The target is the phage gp6-like head-tail connector protein: MTDADILVILKVDLQLSTTALDDYLSALIASAKEYIATEGIVLSTSTGDAMLVEMYAAYLYRQRREKVVAMPRMLRWALNNRLFEQKVGD

The starting antibody Fv, with its heavy (HC) and light (LC) chains each numbered sequentially, was: VH: EVQLVESGGGLVKPGGSLRLSCAASGFKVGYYQMNWVRQAPGKGLEWVGRIGPEFLIGPTDYAAPVKGRFTISRDDSKNTLYLQMNSLKSEDTAVYYCTTRLWPSDGTELKDYWGQGTLVTVSS VL: QSVLTQPPSVSGAPGQRVTISCTGSSSNIGGGKLVYWYQQLPGTAPKLIIYGNSKRPSGVPDRFSASKSGPSASLAITGLQAEDEADYYCQSYDSSLGYAMVFGTGTKVTVL

Folding the sequences together gives this model.
Amino acid sequence: MTDADILVILKVDLQLSTTALDDYLSALIASAKEYIATEGIVLSTSTGDAMLVEMYAAYLYRQRREKVVAMPRMLRWALNNRLFEQKVGD
Amino acid sequence: EVQLVESGGGLVKPGGSLRLSCAASGFKVGYYQMNWVRQAPGKGLEWVGRIGPEFLIGPTDYAAPVKGRFTISRDDSKNTLYLQMNSLKSEDTAVYYCTTRLWPSDGTELKDYWGQGTLVTVSS
Amino acid sequence: QSVLTQPPSVSGAPGQRVTISCTGSSSNIGGGKLVYWYQQLPGTAPKLIIYGNSKRPSGVPDRFSASKSGPSASLAITGLQAEDEADYYCQSYDSSLGYAMVFGTGTKVTVL
Repeated sequence: MTDADILVILKVDLQLSTTALDDYLSALIASAKEYIATEGIVLSTSTGDAMLVEMYAAYLYRQRREKVVAMPRMLRWALNNRLFEQKVGD
Repeated sequence: EVQLVESGGGLVKPGGSLRLSCAASGFKVGYYQMNWVRQAPGKGLEWVGRIGPEFLIGPTDYAAPVKGRFTISRDDSKNTLYLQMNSLKSEDTAVYYCTTRLWPSDGTELKDYWGQGTLVTVSS
Repeated sequence: QSVLTQPPSVSGAPGQRVTISCTGSSSNIGGGKLVYWYQQLPGTAPKLIIYGNSKRPSGVPDRFSASKSGPSASLAITGLQAEDEADYYCQSYDSSLGYAMVFGTGTKVTVL
């Protein structure tokens, strides 16, 4: 799963049809990967990890519209479950 | 090709000020988290501070020894990161590096980029 | 404030194995934060040799390996070569400082 694949899904999630924001959204995707790393998660190329990156990038996009946006429960659960899976498999 | 080049280091007296620059090429500095890291002569690496991407309105964070004295900023039109250092002390003598971590769009391998460093000497 | 503890130096003959420990706390490595390793040759900027606890970037020889257990991490260099003589730093993130980078105290590797 590439960042180009994630970008396509992210644009559908955000209801965006323009290419004018593609560079900006790609930077959000890159930032999402680093924020996920600060949680302690070692990302793979799996579809599950790509969807986690997409969820985080969408959260970052929505957060820029409002200064006080809590992390969605679904995203928090996904991060926690992914970290747990990683710890068990170590 | 990604490249980071620091400049602006030199000799300054205690209490003085200096502004370091980090010119970037091959990527947009406003799109990524950028860090300053320093290394005193013969000593280890020490994190100085960070500026977040512009889409988060560039939040900054600083290590305790420099908070209130140092300010990180960037100029997106010049693709350049800055470190403004005020109220300099002898313990600020170090080589200063700018550094970033980039995730290439076509892979999962993290790329880590550092400049060559610029020496700041704070001495009477 | 937070520092990762490394031995000041280790040494080995060519072809031998050396290991470098990196001990953190519950606010960093012990709290599940990722470990990175840097090699710094004299007069140069640090070079990333390990990320994500154990992954090697392209171009880093497979004689470099790393692992993490609890609050500690370890870098191993097998088949030690003269070119491996350098300073080595571990690095993690520290939750007590938000998202701050924290570095190890550094280890000088000497090839005998």

All structures and binding effects described here were computed, not measured.

## Variant 1: HC Y31N/T108P

HC Y31, in CDR-H1, packed against target A27, while HC T108, in CDR-H3, grazed target T45. The calculation disfavored the pair and found no reliable binding mode. Losing an aromatic surface or constraining the loop with proline could each have been responsible.

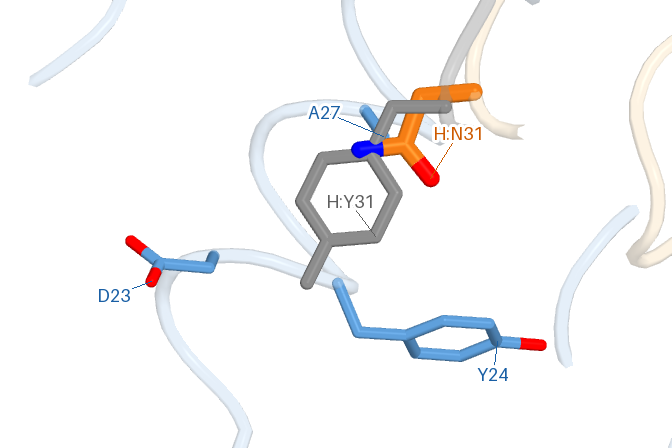
HC Y31N near target D23, Y24 and A27, with the old side chain gray, the new one orange and target residues blue. The close-ups each come from a single predicted structure, whose polar contacts are dashed; some don't hold up in repeat predictions, and the text doesn't count them.

## Variant 2: LC K55N

In CDR-L2, LC K55 lay against target V42 and hydrogen-bonded to the L43 backbone. With asparagine, the modelled interaction got weaker and the placement uncertain. The shorter side chain probably could not both cover the valine and reach the backbone.

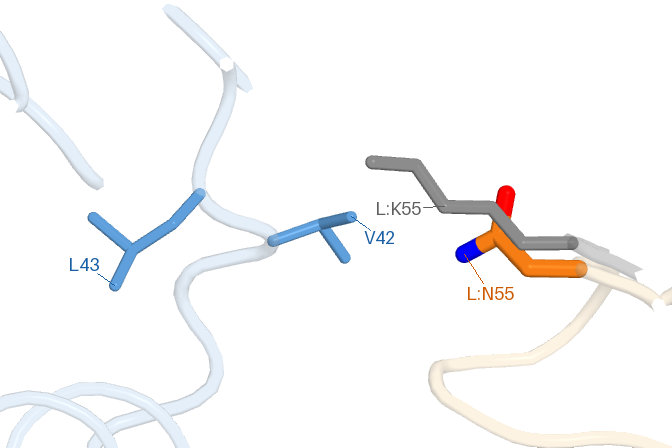
LC K55N beside target V42 and L43.

## Variant 3: HC L56W and LC G52T/K55W

HC L56, in CDR-H2, rested on target Y35. LC G52 brushed target V42, and LC K55 engaged V42 and L43. By the model, this variant was less likely to bind, and no dependable complex emerged. Three larger side chains may have crowded the interface.

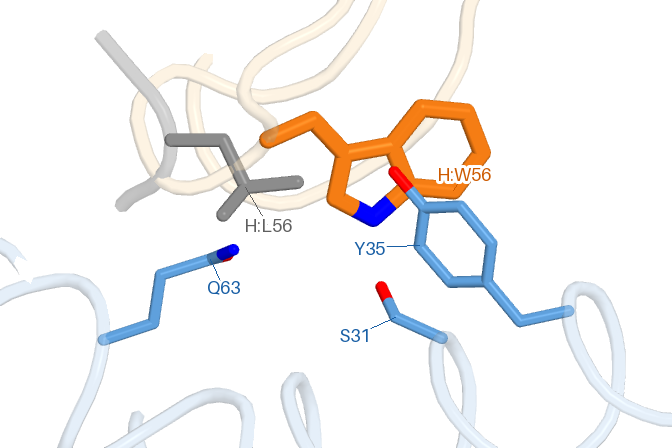
HC L56W with target S31, Y35 and Q63.

## Variant 4: LC G52R

Here the glycine skimming target V42 was mutated alone. Arginine was disfavored by the calculation, which could not settle on a pose. The site may have little room for a side chain, or the loop may need glycine's backbone freedom.

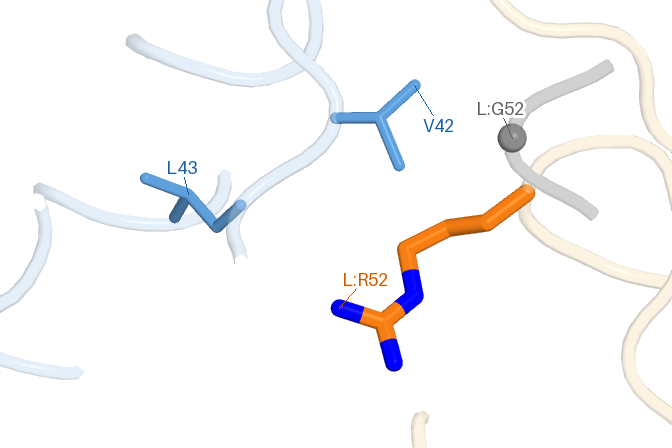
LC G52R next to target V42 and L43.

## Variant 5: HC Y32L/G107P and LC L34I

HC Y32 and G107 lightly touched target A30 and K33, respectively. LC L34, in CDR-L1, nestled against target A37, G40, I41 and V42. The modelled interaction weakened, leaving no trustworthy pose. Isoleucine branches closer to the backbone than leucine and may have fitted poorly, but its effect was not isolated.

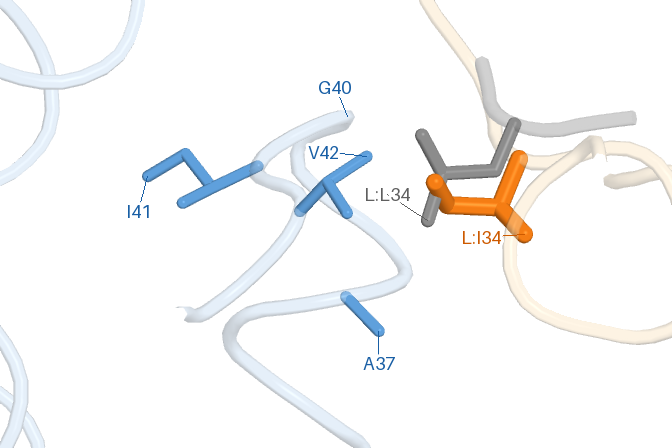
LC L34I among target A37, G40, I41 and V42.

## Variant 6: HC Y32H/S105E

HC Y32 had marginal contact with target A30, as did HC S105 with target D3. The model rated the variant less likely to bind and could not place it reliably. Repulsion between the glutamate and D3 was plausible, though the histidine may also have mattered.

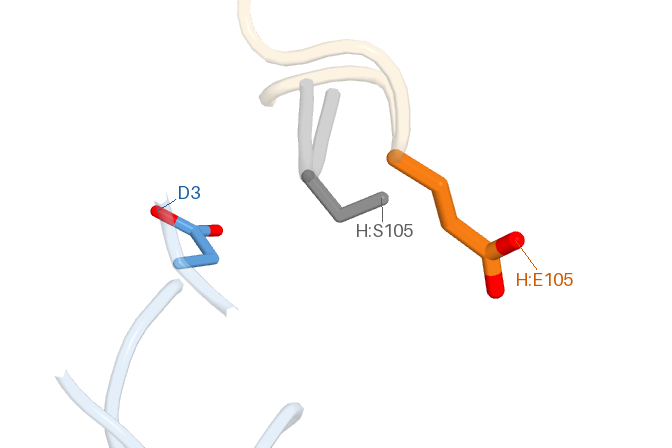
HC S105E near target D3, with the variant laid onto the earlier design's pose.

## Variant 7: LC Y99R

LC Y99, in CDR-L3, packed on target T38. Arginine was favored by the calculation, and this variant became the reference. The new residue lay against target Y35 and hydrogen-bonded to T38. Its long side chain and polar tip apparently suited a surface offering both an aromatic ring and a hydroxyl.

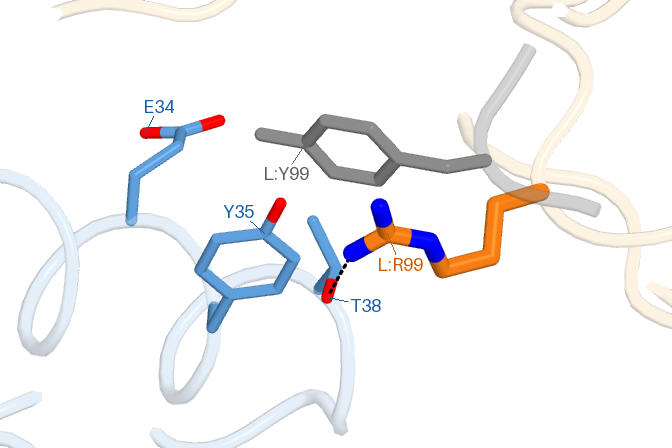
LC Y99R with target E34, Y35 and T38.

## Variant 8: HC Y31W/T108V

In the reference, HC Y31 covered target Y24 and A27 and made a backbone hydrogen bond to S31, while HC T108 just reached target T45. The modelled interaction got stronger, and both mutations were carried forward. The tryptophan spanned target D23, Y24 and A27, and the valine packed on L43 and S44. A broader ring and a methyl in place of a hydroxyl could each have improved packing.

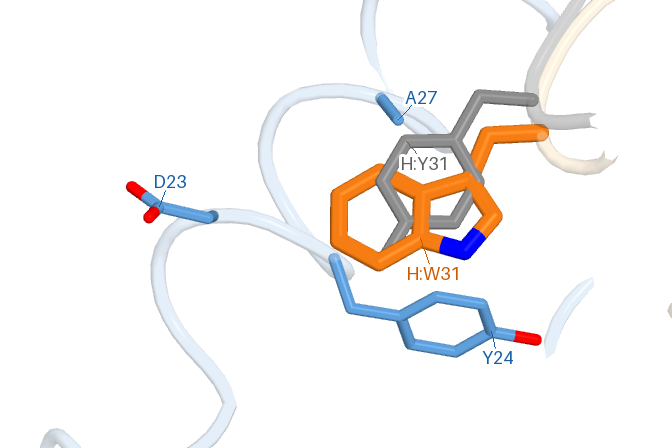
HC Y31W against target D23, Y24 and A27.

## Variant 9: HC W103R/L110I and LC Y93F

HC W103, in CDR-H3, lay across target A30, K33 and E34 and hydrogen-bonded to E34, which HC L110 grazed. LC Y93 also bonded to E34 and packed on T38. The calculation strongly disfavored the combination and gave no credible pose. Removing both the indole and the tyrosine hydroxyl probably stripped E34 of its partners.

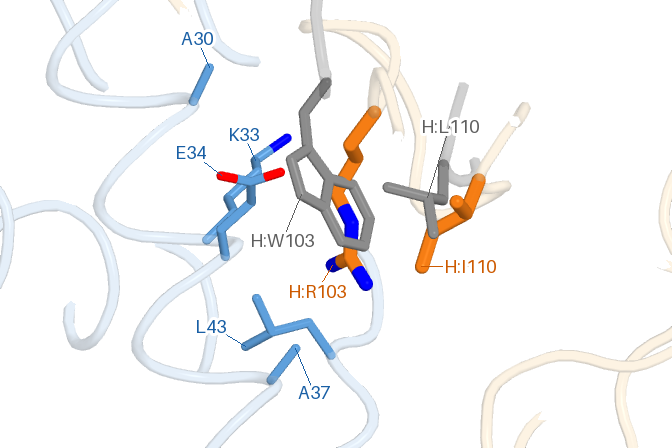
HC W103R/L110I with target A30, K33, E34, A37 and L43.

## Variant 10: HC D106N and LC L34A/R99D

HC D106 brushed target D3, LC L34 packed on target A37, G40 and I41, and LC R99 leaned on target Y35. Binding was less likely, by the model. Neither the asparagine nor the new aspartate held a steady contact, and the alanine only skimmed the target. HC W103 gained packing on target A37, but LC K33 lost a hydrogen bond to the target T38 backbone. Lost nonpolar contact and a negative charge near an acidic surface were both plausible costs.

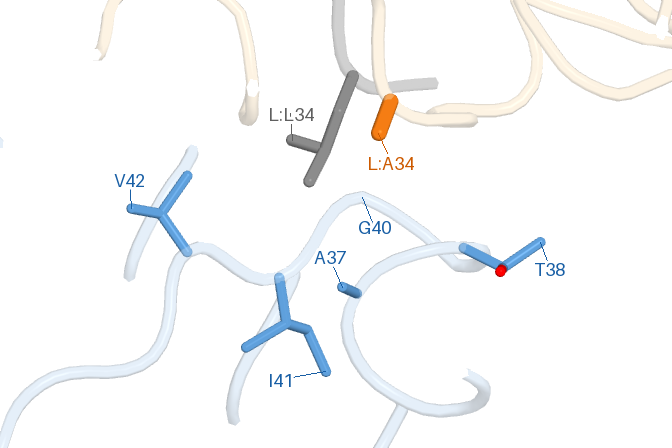
LC L34A with target A37, T38, G40, I41 and V42.

## Variant 11: HC P104S

HC P104, directly after the CDR-H3 tryptophan, had no lasting contact with the target. With serine, the modelled interaction got much weaker. The serine grazed target D3, and LC K55 traded packing on V42 for a bond to the L43 backbone. These small shifts did not explain the loss; proline may have been holding the loop in shape.

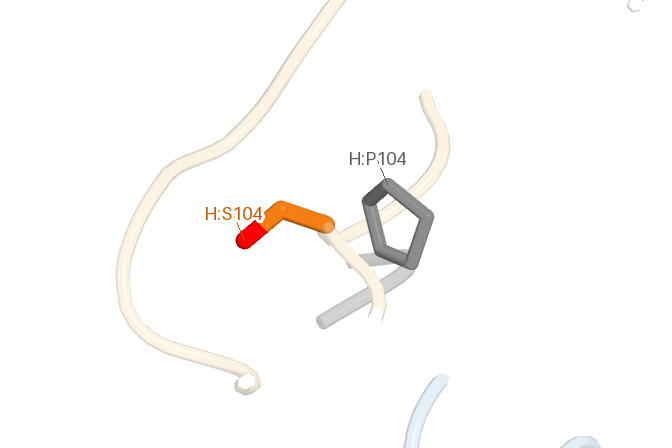
HC P104S, with no target residue close enough to be drawn.

## Variant 12: LC G32N

LC G32, in CDR-L1, lightly touched target E39 and G40. The modelled interaction was essentially unchanged, and the reference was kept. The asparagine packed on target K87 and HC S105 settled against D3, but these probably peripheral contacts brought no net benefit.

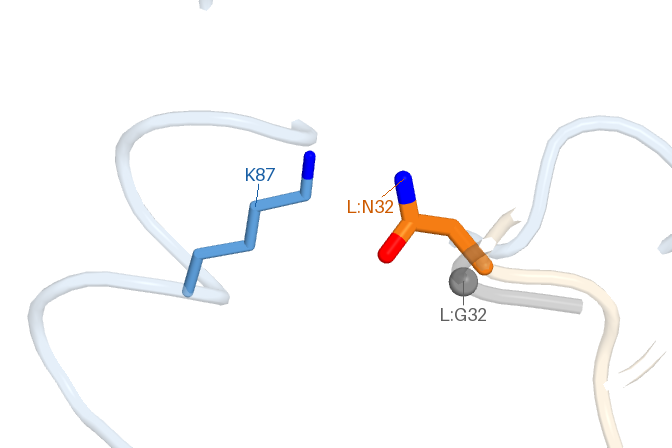
LC G32N beside target K87.

## Variant 13: HC D106Q and LC Y36G

HC D106 made only glancing contact with target D3, as did LC Y36 with target A37. The model judged this variant far less likely to bind and found no reliable pose. Such light contacts could hardly account for that, but removing the tyrosine ring may have undermined neighbouring loops.

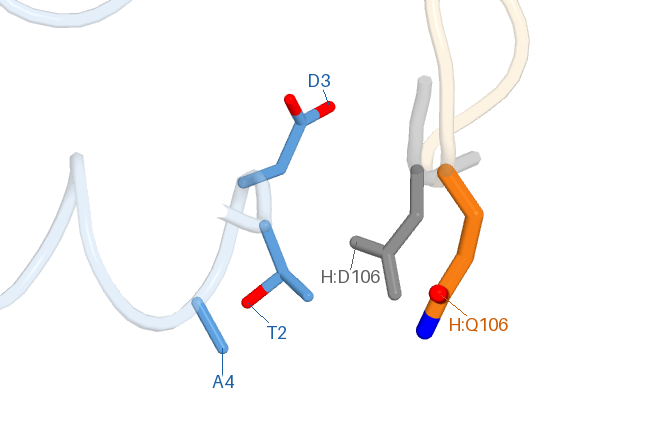
HC D106Q near target T2, D3 and A4.

## Variant 14: HC L110M

HC L110, in CDR-H3, sat at the fringe of target E34. The calculation favored methionine, making this the new reference. Contact with E34 stayed minimal. HC W31 gained a backbone hydrogen bond to target S31 and LC K55 bonded to the L43 backbone, while LC K33 lost its bond to T38. The benefit seemed indirect, perhaps from a flexible side chain letting the loops reseat.

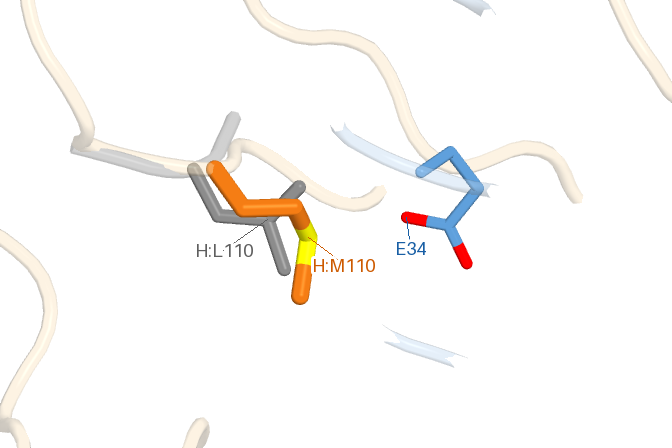
HC L110M beside target E34.

## Variant 15: HC W103F and LC R99F

HC W103 covered target A30, K33 and E34 and hydrogen-bonded to E34. LC R99 now bonded to target T38 and formed a salt bridge with E39. The modelled interaction became far weaker, with no convincing pose. Phenylalanine could supply none of these polar bonds, a likely cost at either site.

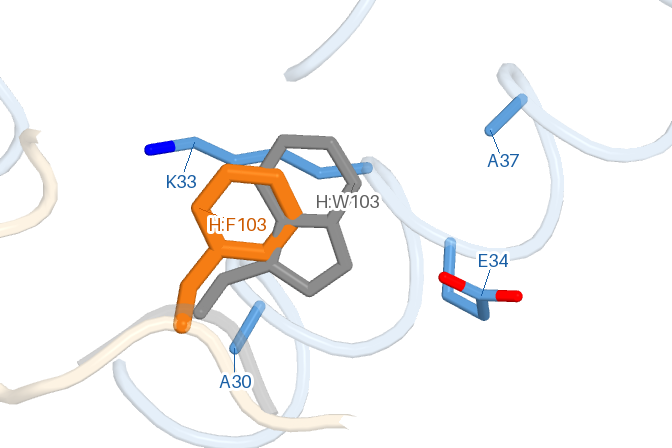
HC W103F with target A30, K33, E34 and A37, the variant laid onto the earlier design's pose.

## Variant 16: HC W103Y

The same tryptophan, spanning target A30, K33 and E34, was mutated alone. Tyrosine was disfavored by the calculation. It kept the E34 hydrogen bond and the packing on K33 and E34 but no longer covered A30. Elsewhere, HC F55 and LC K33 gained contacts, while HC W31, Y32 and R101 lost packing. A donor alone was apparently insufficient without the breadth of the indole.

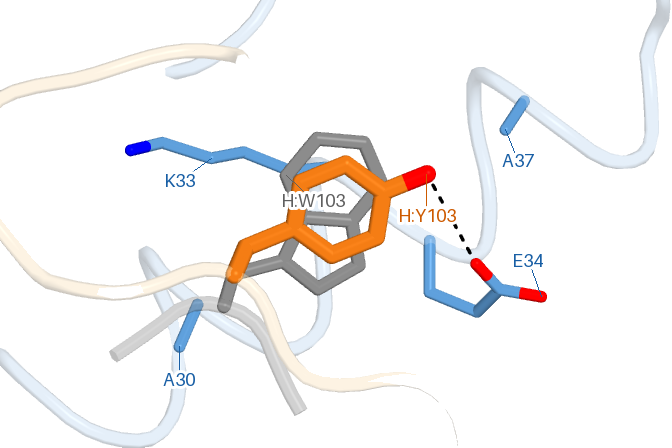
HC W103Y against target A30, K33, E34 and A37.

## Variant 17: LC L34V

LC L34 packed on target A37, G40 and I41. Valine made binding much less likely, by the model, and merely brushed A37 and G40. Since isoleucine and alanine had also appeared in disfavored variants, this patch probably required leucine's particular reach and shape.

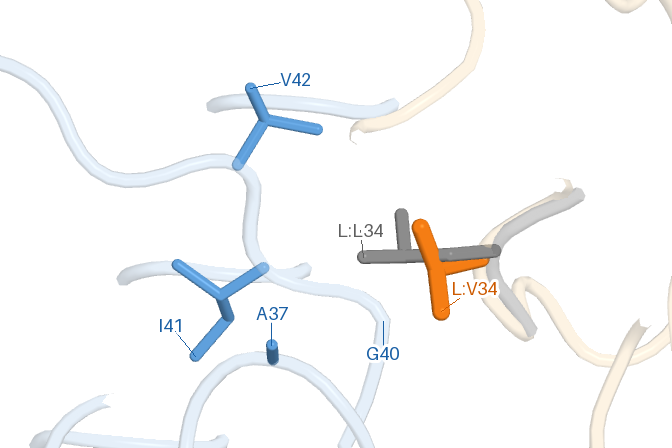
LC L34V with target A37, G40, I41 and V42.

## Variant 18: HC P53L/S105T and LC G98N

HC P53, in CDR-H2, grazed target S31 and Y35, and HC S105 grazed target D3 and K33. LC G98 had no steady contact. The modelled interaction strengthened, and all three mutations were kept. The leucine packed on S31 and Y35, the threonine only brushed D3, and the asparagine made no lasting contact. HC F55 lost packing on target L28 and L60, and HC L56 on Y35. The leucine was the most plausible contributor, although it was never tested alone.

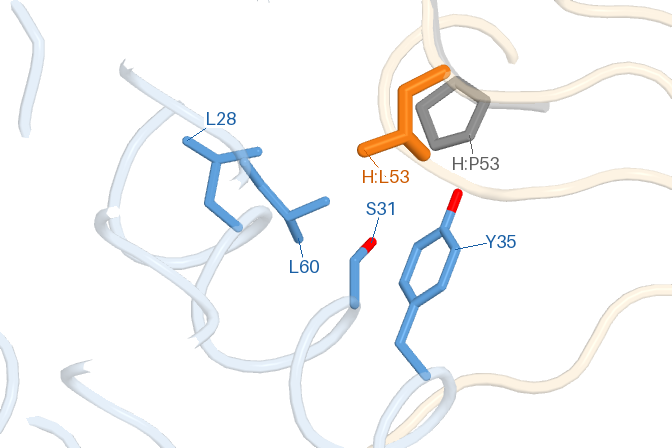
HC P53L with target L28, S31, Y35 and L60.

## What the target asks of a binder

Variant 18 was the best design overall, strongly favored over the start by the calculation. It carried HC Y31W/P53L/S105T/T108V/L110M and LC G98N/Y99R: VH: EVQLVESGGGLVKPGGSLRLSCAASGFKVGWYQMNWVRQAPGKGLEWVGRIGLEFLIGPTDYAAPVKGRFTISRDDSKNTLYLQMNSLKSEDTAVYYCTTRLWPTDGVEMKDYWGQGTLVTVSS VL: QSVLTQPPSVSGAPGQRVTISCTGSSSNIGGGKLVYWYQQLPGTAPKLIIYGNSKRPSGVPDRFSASKSGPSASLAITGLQAEDEADYYCQSYDSSLNRAMVFGTGTKVTVL

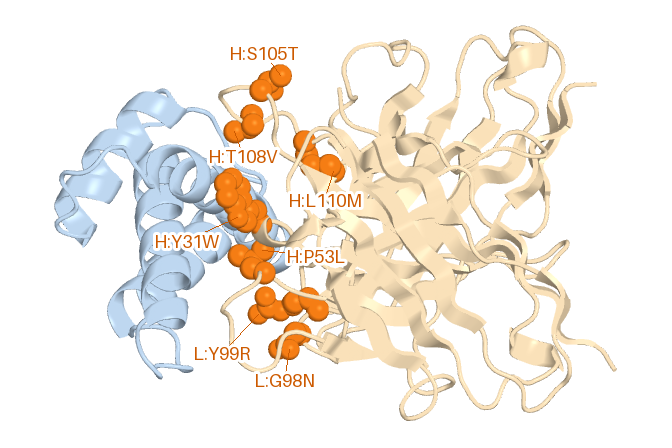
The final complex, with the target pale blue, the binder pale orange and side chains that differ from the start as orange spheres.

The predictions favored broad coverage of the target surface from D23 to T45. At its centre, target E34 took hydrogen bonds from HC W103 and LC Y93, with the tryptophan also covering A30 and K33. Target A37, G40 and I41 suited leucine at LC 34, V42 and L43 suited lysine at LC 55, and T38 and E39 suited arginine at LC 99. Mutations made in combination suggested tryptophan at HC 31 for target D23, Y24 and A27, leucine at HC 53 for S31 and Y35, and valine at HC 108 for L43 to T45.

Residues with little direct contact mattered too: the model preferred proline at HC 104, methionine at HC 110 and glycine at LC 52. It argued against shrinking HC W103, LC L34 or LC K55 and, less certainly, against removing the donors around target E34 or adding negative charge near the target's acidic residues.